Student: What is the target, and where does the binder sit on it?

Tutor: It is a RelE/ParE family toxin from a type II toxin-antitoxin system of Actinomycetes, possibly just one domain of the protein. The site spans a strand near the N-terminus and the helices that follow.

Student: Here is the target sequence: MPERQIRFPEQAWQQVEALPQRLRWTVQRAIFHLLDEPVPTLADPFPPGDPLPGAYELHLPADGVTIWYVVTPHDGNEVISIQLVRVDT

And here is the starting design, a 93-residue minibinder: EEEEEEEEEEKVEEFQRLFDDFFSNTFEEAEANDDDGEEKDVVMRFTKEMLEAFISALAEFLDNNRNILSKSFRDLVSSVIDVLRRILRRFRQ

In silico complex, binder last:
């Protein structure tokens, strides 16, 4: 069993599936990278100014994508819940 | 020759499909208990063997296409493989 797991609420999963393939694979890769580094350099605590515990916003500025996620610890394991995938216009 | 640029783009798209296929095959709807009565979460479900097989496929992809792929893309694929190997090392948890 892996140390970290990723979960998607149905809505967030559908947001990823709806992406064009070039953008979808970039988002998928960034999400998998969270298994190795759950708070990478481009992740900021979310919401700004009054962050929720374990909540982050990962920025993919070259692609105009923002990913909101929550890291929840459980007895030395972590669950990363992808809450929203937003494409900027 | 400009054929090299077109060949690379085809291989980049092939890599994207390989990754997309793996990602799609590793997630499944979770069995809902009390917390998920109305909605179904999609959860990561891959085995150590699946991850090992994927890493091997990516390494083979890189090896077979080294002459076609740009250095920057080869470095990207290598970086993905390294991340996956680090994830693999954590499986015994």
């Amino acid at each position: 069993m892996p140390e970290r797991q990723i979960r998607f609420p149905e809505q967030a999963w559908q947001q990823v599936e709806a992406l064009p393939q070039r953008l979808r694979w970039t988002v998928q890769r960034a999400i998998f990278h969270l298994l190795d580094e759950p708070v990478p350099t481009l992740a900021d605590p979310f919401p700004p100014g009054d962050p929720l515990p374990g909540a982050y916003e990962l920025h993919l500025p070259a692609d105009g994508v923002t990913i909101w996620y929550v890291v929840t610890p459980h007895d030395g394991n972590e669950v990363i819940s992808i809450q929203l995938v937003r494409v900027d216009t | 020759e400009e054929e090299e640029e077109e060949e690379e783009e085809e291989k980049v798209e092939e890599f994207q499909r390989l990754f997309d296929d793996f990602f799609s095959n590793t997630f499944e709807e979770a069995e809902a208990n009390d917390d998920d009565g109305e909605e179904k979460d999609v959860v990561m479900r891959f085995t150590k063997e699946m991850l090992e097989a994927f890493i091997s496929a990516l390494a083979e992809f890189l090896d077979n296409n080294r002459n076609i792929l740009s250095k920057s893309f080869r470095d990207l694929v290598s970086s993905v493989i390294d991340v996956l190997r680090r994830i693999l090392r954590r499986f015994r948890q």

What are the comparisons based on?

Tutor: Every structure and every effect on binding here is computed, and none is measured. Each trial makes replacements in the current lead and is compared with it.

Student: The first trial is F19→L + F22→L + D41→Y. In the binder's first helix, F19 lies against target W25, Q28, R29 and F32, and F22 against target F32. Binder loop residue D41 touches target F8 and forms a salt bridge with R7. What happens?

Tutor: It ranks far lower, with no reliable model of the complex. Losing the aromatic rings or the charge pair could be responsible.

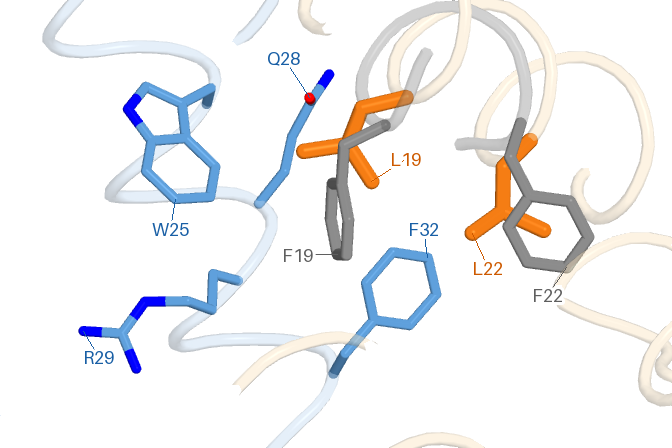
F19→L and F22→L near target W25, Q28, R29 and F32, with old side chains gray, new ones orange and target residues blue. Throughout, dashed lines are the polar contacts of just the one model drawn; the discussion ignores those that don't recur across predictions.

Student: What about E13→K + D41→T + M44→Y? Binder E13, in the first helix, grazes target Q21, and D41 pairs with target R7. M44, on the binder's second strand, touches target Q5 and L35 and makes a backbone hydrogen bond with I6.

Tutor: The combination is predicted to be strongly deleterious, and its placement is uncertain. Tyrosine may be too bulky at the strand pairing, though the lost salt bridge is another candidate.

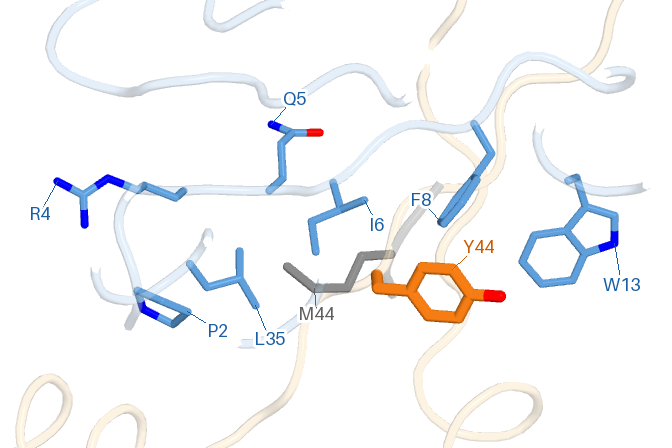
M44→Y beside target Q5, I6, F8 and L35.

Student: Next is F19→P + F23→W + K40→I. F19 covers the target helix, while F23, one turn along, meets target F8, W13, Q28 and F32. The backbone of binder loop residue K40 hydrogen-bonds with target E10.

Tutor: This ranks much lower, again without a dependable structure. Proline lacks the amide hydrogen a helix needs, making it a plausible cause, but it is not tested alone.

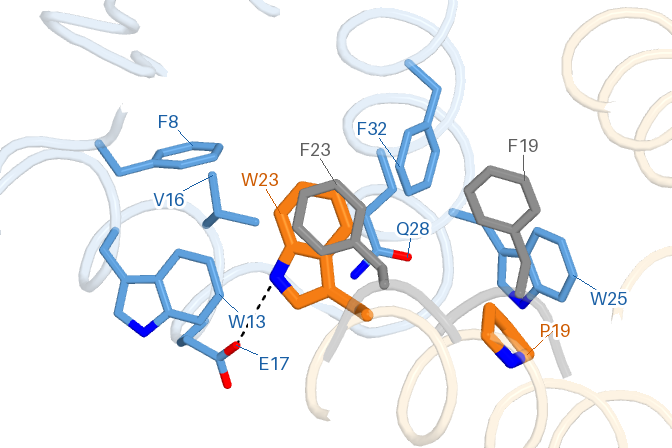
F23→W and F19→P among target F8, W13, W25, Q28 and F32.

Student: And R90→K alone? From the binder's third helix, R90 forms salt bridges with target E3 and D36, hydrogen-bonds to the backbone of L35 and D36, and sits near the like-charged R4.

Tutor: It is predicted to be neutral, so the starting design stays. Lysine keeps the D36 salt bridge and remains near R4, which suggests arginine's extra contacts add little.

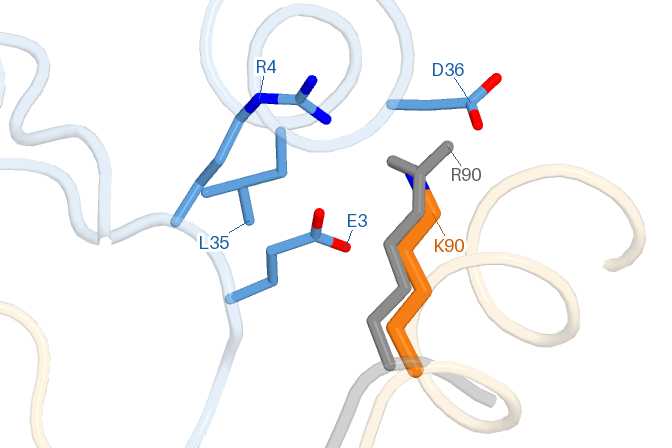
R90→K with target E3, R4, L35 and D36.

Student: How does D20→N + F23→L + Q93→R fare? Binder D20, in the first helix, pairs with target R24 and hydrogen-bonds to Q28. F23 sits among target aromatics, and the binder's terminal Q93 has no lasting contact.

Tutor: It ranks far lower. N20 touches target W25 in place of its polar partners, L23 reaches only target Q28 and F32, and R93 stays out of contact. The missing charge and the smaller side chain could both hurt.

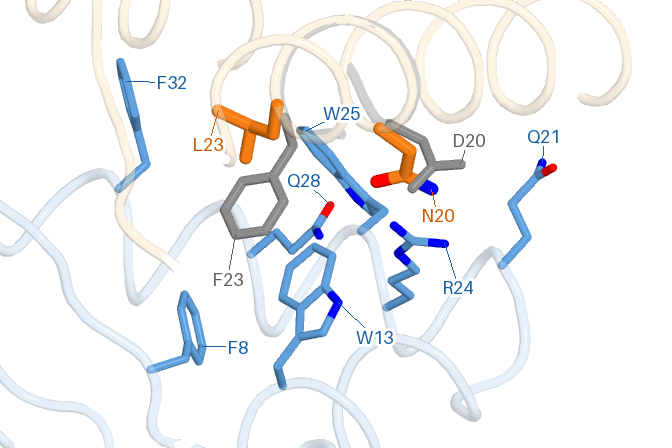
F23→L and D20→N near target F8, W13, R24, Q28 and F32.

Student: What about V83→L, in the binder's third helix, where valine rests on target H33?

Tutor: That ranks higher and becomes the current lead. Leucine still touches H33, and binder I87 gains target F32, while binder L76 and V80 lose target R29. The longer side chain may seat this helix more favorably.

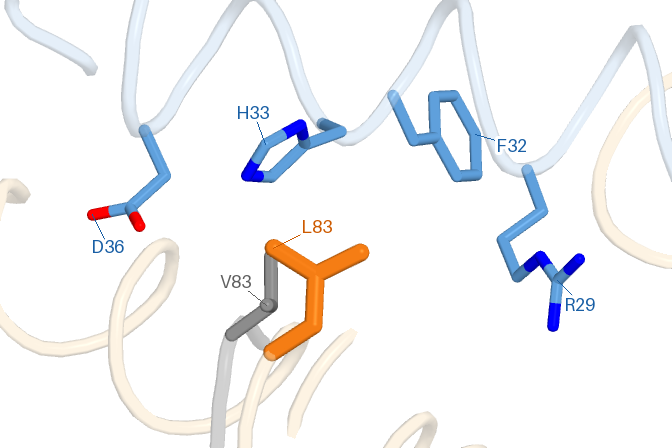
V83→L beside target R29, F32, H33 and D36.

Student: Then comes S24→Q + M44→L + F91→I. Binder S24, in the first helix, brushes target W13. M44 touches target P2, Q5 and L35 and pairs with the I6 backbone. Binder loop residue F91 lies on target M1 and P2.

Tutor: The set is predicted to be beneficial, and all three are carried forward. Q24 rests against target W13. L44 keeps the pairing, packs against target I6 and L35, and adds a backbone hydrogen bond to Q5, while I91 only skims target E3. A snugger strand could explain the gain, but no replacement is isolated.

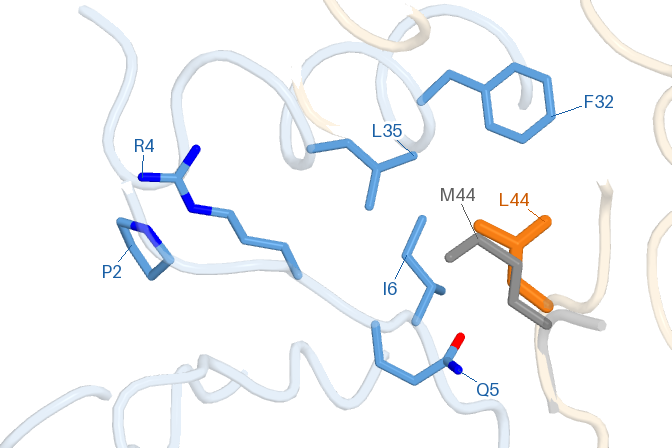
M44→L among target Q5, I6, F32 and L35.

Student: And Q16→R + F19→Y + F27→R? Binder Q16, in the first helix, hydrogen-bonds to target Q21 and touches W25. F19 spans target W25, Q28, R29 and F32. F27, on the binder's first strand, contacts target I6, F8, W13 and F32.

Tutor: Together they rank far lower. R16 touches target Q21, R22 and W25, and Y19 keeps the same neighbors. R27 retains target W13 and pairs with E17, but leaves the rest of its hydrophobic patch. The added polarity at 19 or 27 may be costly.

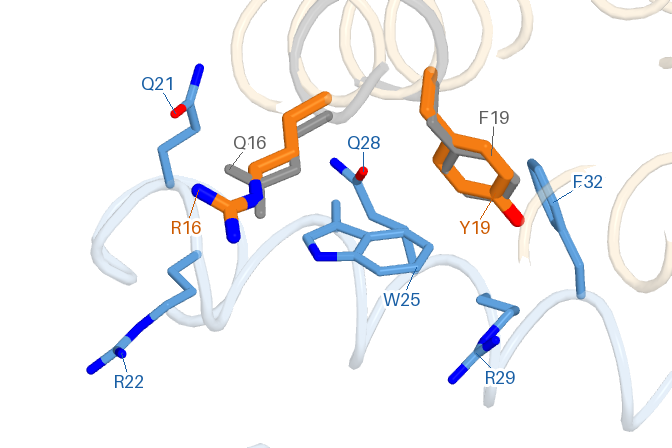
F19→Y and Q16→R near target Q21, R22, W25, Q28, R29 and F32.

Student: What of F19→Y + F27→Q + D41→E? The two binder rings meet at target F32, and D41 contacts target R7 and F8.

Tutor: The predicted effect is strongly deleterious. Y19 touches only target W25 and Q28, Q27 only W13, and E41 keeps the R7 salt bridge. Reduced hydrophobic packing is a reasonable suspect.

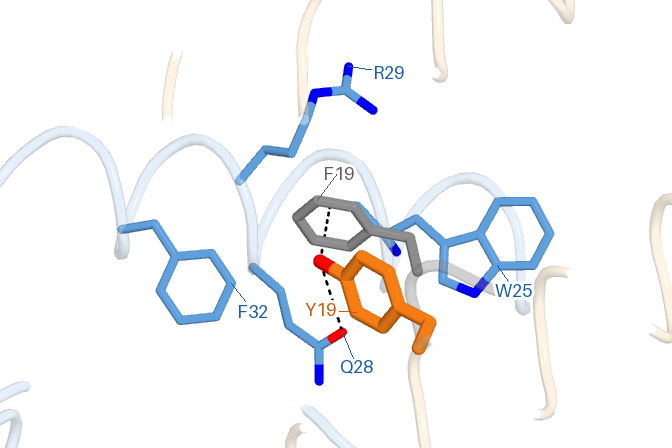
F19→Y with target W25, Q28, R29 and F32.

Student: Suppose F19→Y comes alone, in that same spot against target W25, Q28, R29 and F32?

Tutor: Even alone it ranks far lower. Tyrosine keeps all those neighbors, and the only contact lost is between binder I87 and target F32, so the contacts explain little. Perhaps the hydroxyl is crowded or buried without a partner. This replacement could account for much of the drop in the previous two trials.

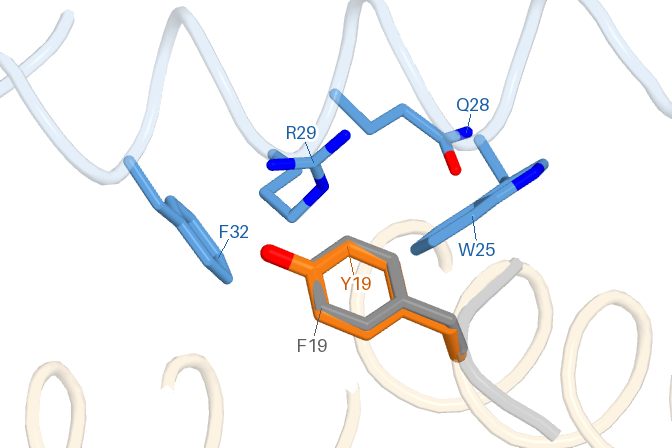
The single replacement F19→Y against target W25, Q28, R29 and F32.

Student: And D41→E alone, where the binder's aspartate touches target F8 and pairs with R7?

Tutor: The ranking is about the same, and the current lead stays. Glutamate gives up F8 but holds the salt bridge, so either acid seems to serve.

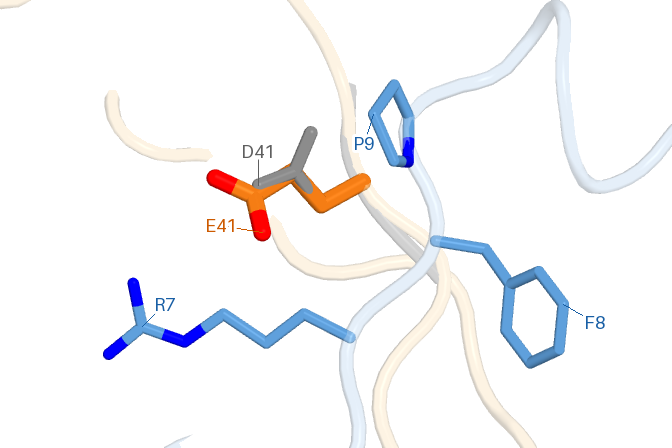
D41→E beside target R7, F8 and P9.

Student: Next is F15→Q + E39→G + I91→R. Binder F15, in the first helix, lies on target W25. In the binder's loops, E39 grazes target P9, E10 and Q11, and I91 grazes E3.

Tutor: This is predicted to be strongly deleterious. Neither Q15 nor G39 holds a contact, although R91 forms a salt bridge with target E3. That pair may be too little to offset a lost aromatic contact or a floppier loop.

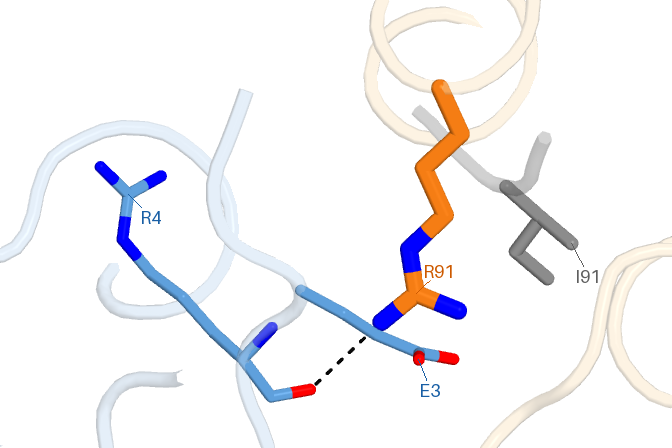
I91→R near target E3 and R4, with the old binder laid onto the new pose.

Student: What about F15→Q + F22→Y + R89→Q? Binder F15 and F22 touch target W25 and F32 respectively, and R89, in the third helix, has no stable contact.

Tutor: It ranks far lower, and no trustworthy pose emerges. F15→Q is shared with the previous trial, which hints that the ring matters, but a hydroxyl at 22 could also contribute.

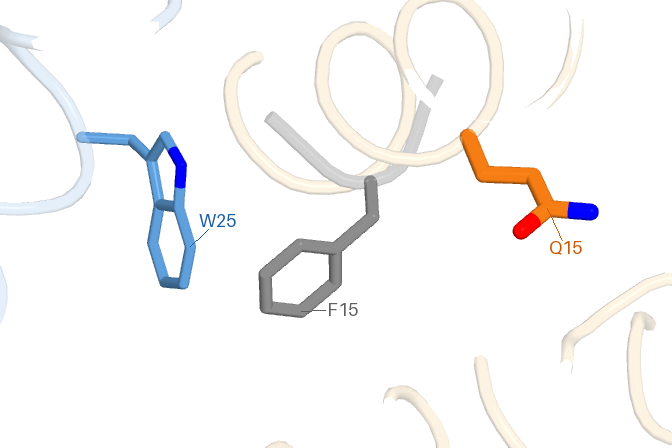
F15→Q beside target W25, with the variant laid onto the earlier design's pose.

Student: How does F27→R do by itself, replacing the binder ring that contacts target I6, F8, W13 and F32?

Tutor: On this lead it is predicted to be strongly deleterious. Arginine keeps only W13. Binder F23 loses target F8, and binder L44 moves from target Q5 and L35 toward F8 and W13. In this setting the ring appears to organize the packing around it.

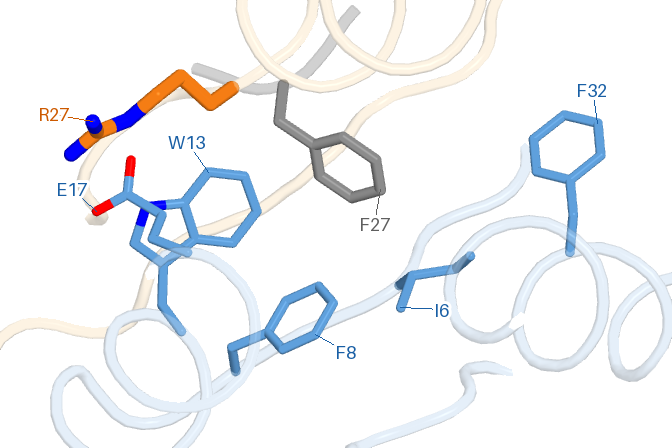
F27→R among target I6, F8, W13, E17 and F32.

Student: Now E13→K + Q16→R + F46→I. Binder E13 has a backbone hydrogen bond to target Q21, Q16 contacts target Q21 and W25, and binder loop residue F46 touches target F32 and L35.

Tutor: This ranks higher and becomes the current lead. K13 keeps the backbone bond, while R16 lies along target Q21, R22 and W25. I46 has no steady contact, and binder F27 loses target F32. Arginine's long side chain may cover the helix better, but the credit cannot be divided. Both E13→K and Q16→R appear in earlier, much lower-ranking sets, so a combination can hide an acceptable replacement.

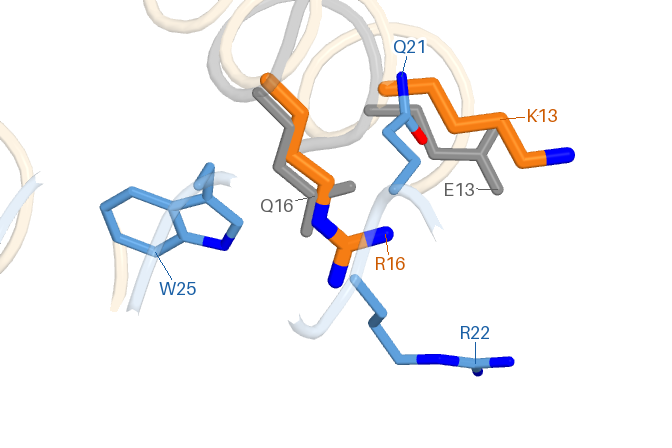
Q16→R and E13→K near target Q21, R22 and W25.

Student: What about F27→R + V80→N + R90→K? Binder F27 now touches target I6, F8 and W13. V80, in the third helix, skims target W25 and R29, and R90 contacts target M1 and D36.

Tutor: The set is predicted to be neutral, leaving the current lead in place. R27 again keeps only target W13, N80 remains peripheral, and K90 holds target D36. The contacts do not explain why F27→R is tolerated here, so its cost seems to depend on the surrounding sequence.

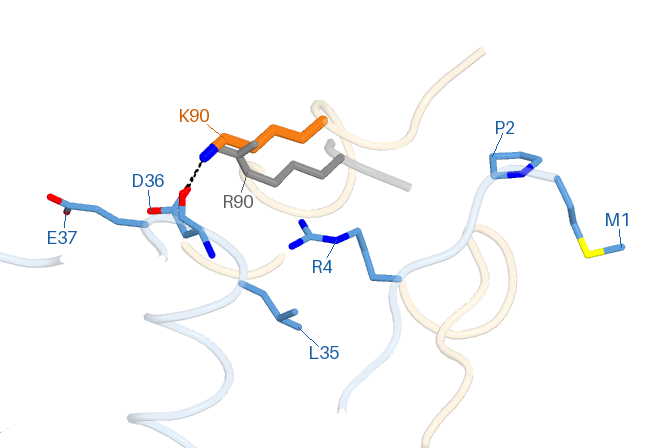
R90→K with target M1, R4, L35 and D36.

Student: And N25→R + R45→V + V80→N? Binder N25, in the first helix, and R45, in a loop, have no lasting target contacts, while V80 grazes target W25 and R29.

Tutor: That ranks far lower. Binder R25 and V45 stay clear of the target, N80 rests on target R29, and binder D20 loses its packing against target R24. These small shifts hardly account for the drop, so an effect on the binder's own fold is possible.

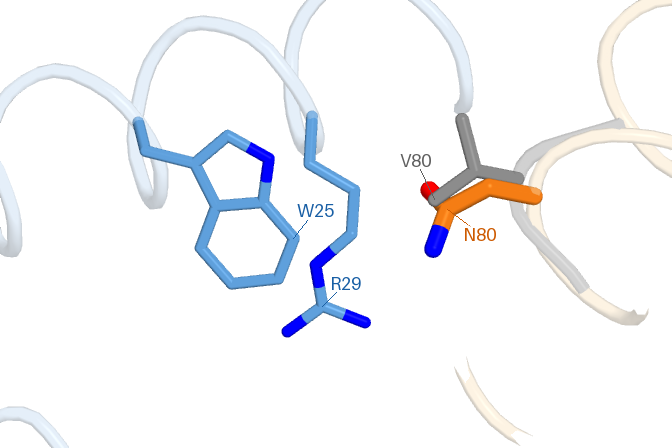
V80→N beside target W25 and R29.

Student: Which design comes out best overall?

Tutor: It carries E13→K + Q16→R + S24→Q + M44→L + F46→I + V83→L + F91→I. It ranks far higher than the start, and its interface is predicted with confidence. Its sequence is: EEEEEEEEEEKVKEFRRLFDDFFQNTFEEAEANDDDGEEKDVVLRITKEMLEAFISALAEFLDNNRNILSKSFRDLVSSVIDLLRRILRRIRQ

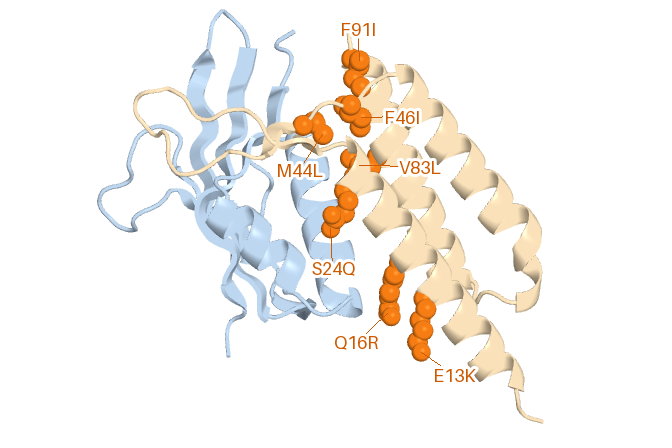
The final complex, with the target pale blue, the binder pale orange and side chains that differ from the start as orange spheres.

Student: So what does this target want from a binder?

Tutor: The predictions favor an aromatic face, with binder F15, F19, F22, F23 and F27 covering target W25, F32, F8 and W13. The clearest case is F19, where even tyrosine is strongly disfavored. F27 depends on context, and the evidence for the other rings comes only from combinations.

Beside that face, the favored designs pair binder V42 and L44 with the backbone of target F8 and I6, and place aliphatic L83 and I87 against target F32, H33 and L35. Leucine at 83 is predicted to help by itself, while L44, Q24 and R16 belong to beneficial sets.

Around the rim, they keep binder D20 at target R24, either acid at binder 41 for target R7, and binder R86 plus arginine or lysine at 90 for target D36. The predictions argue against making the aromatic face smaller or more polar, putting proline in the first helix, or assuming that residues without target contacts are free to change.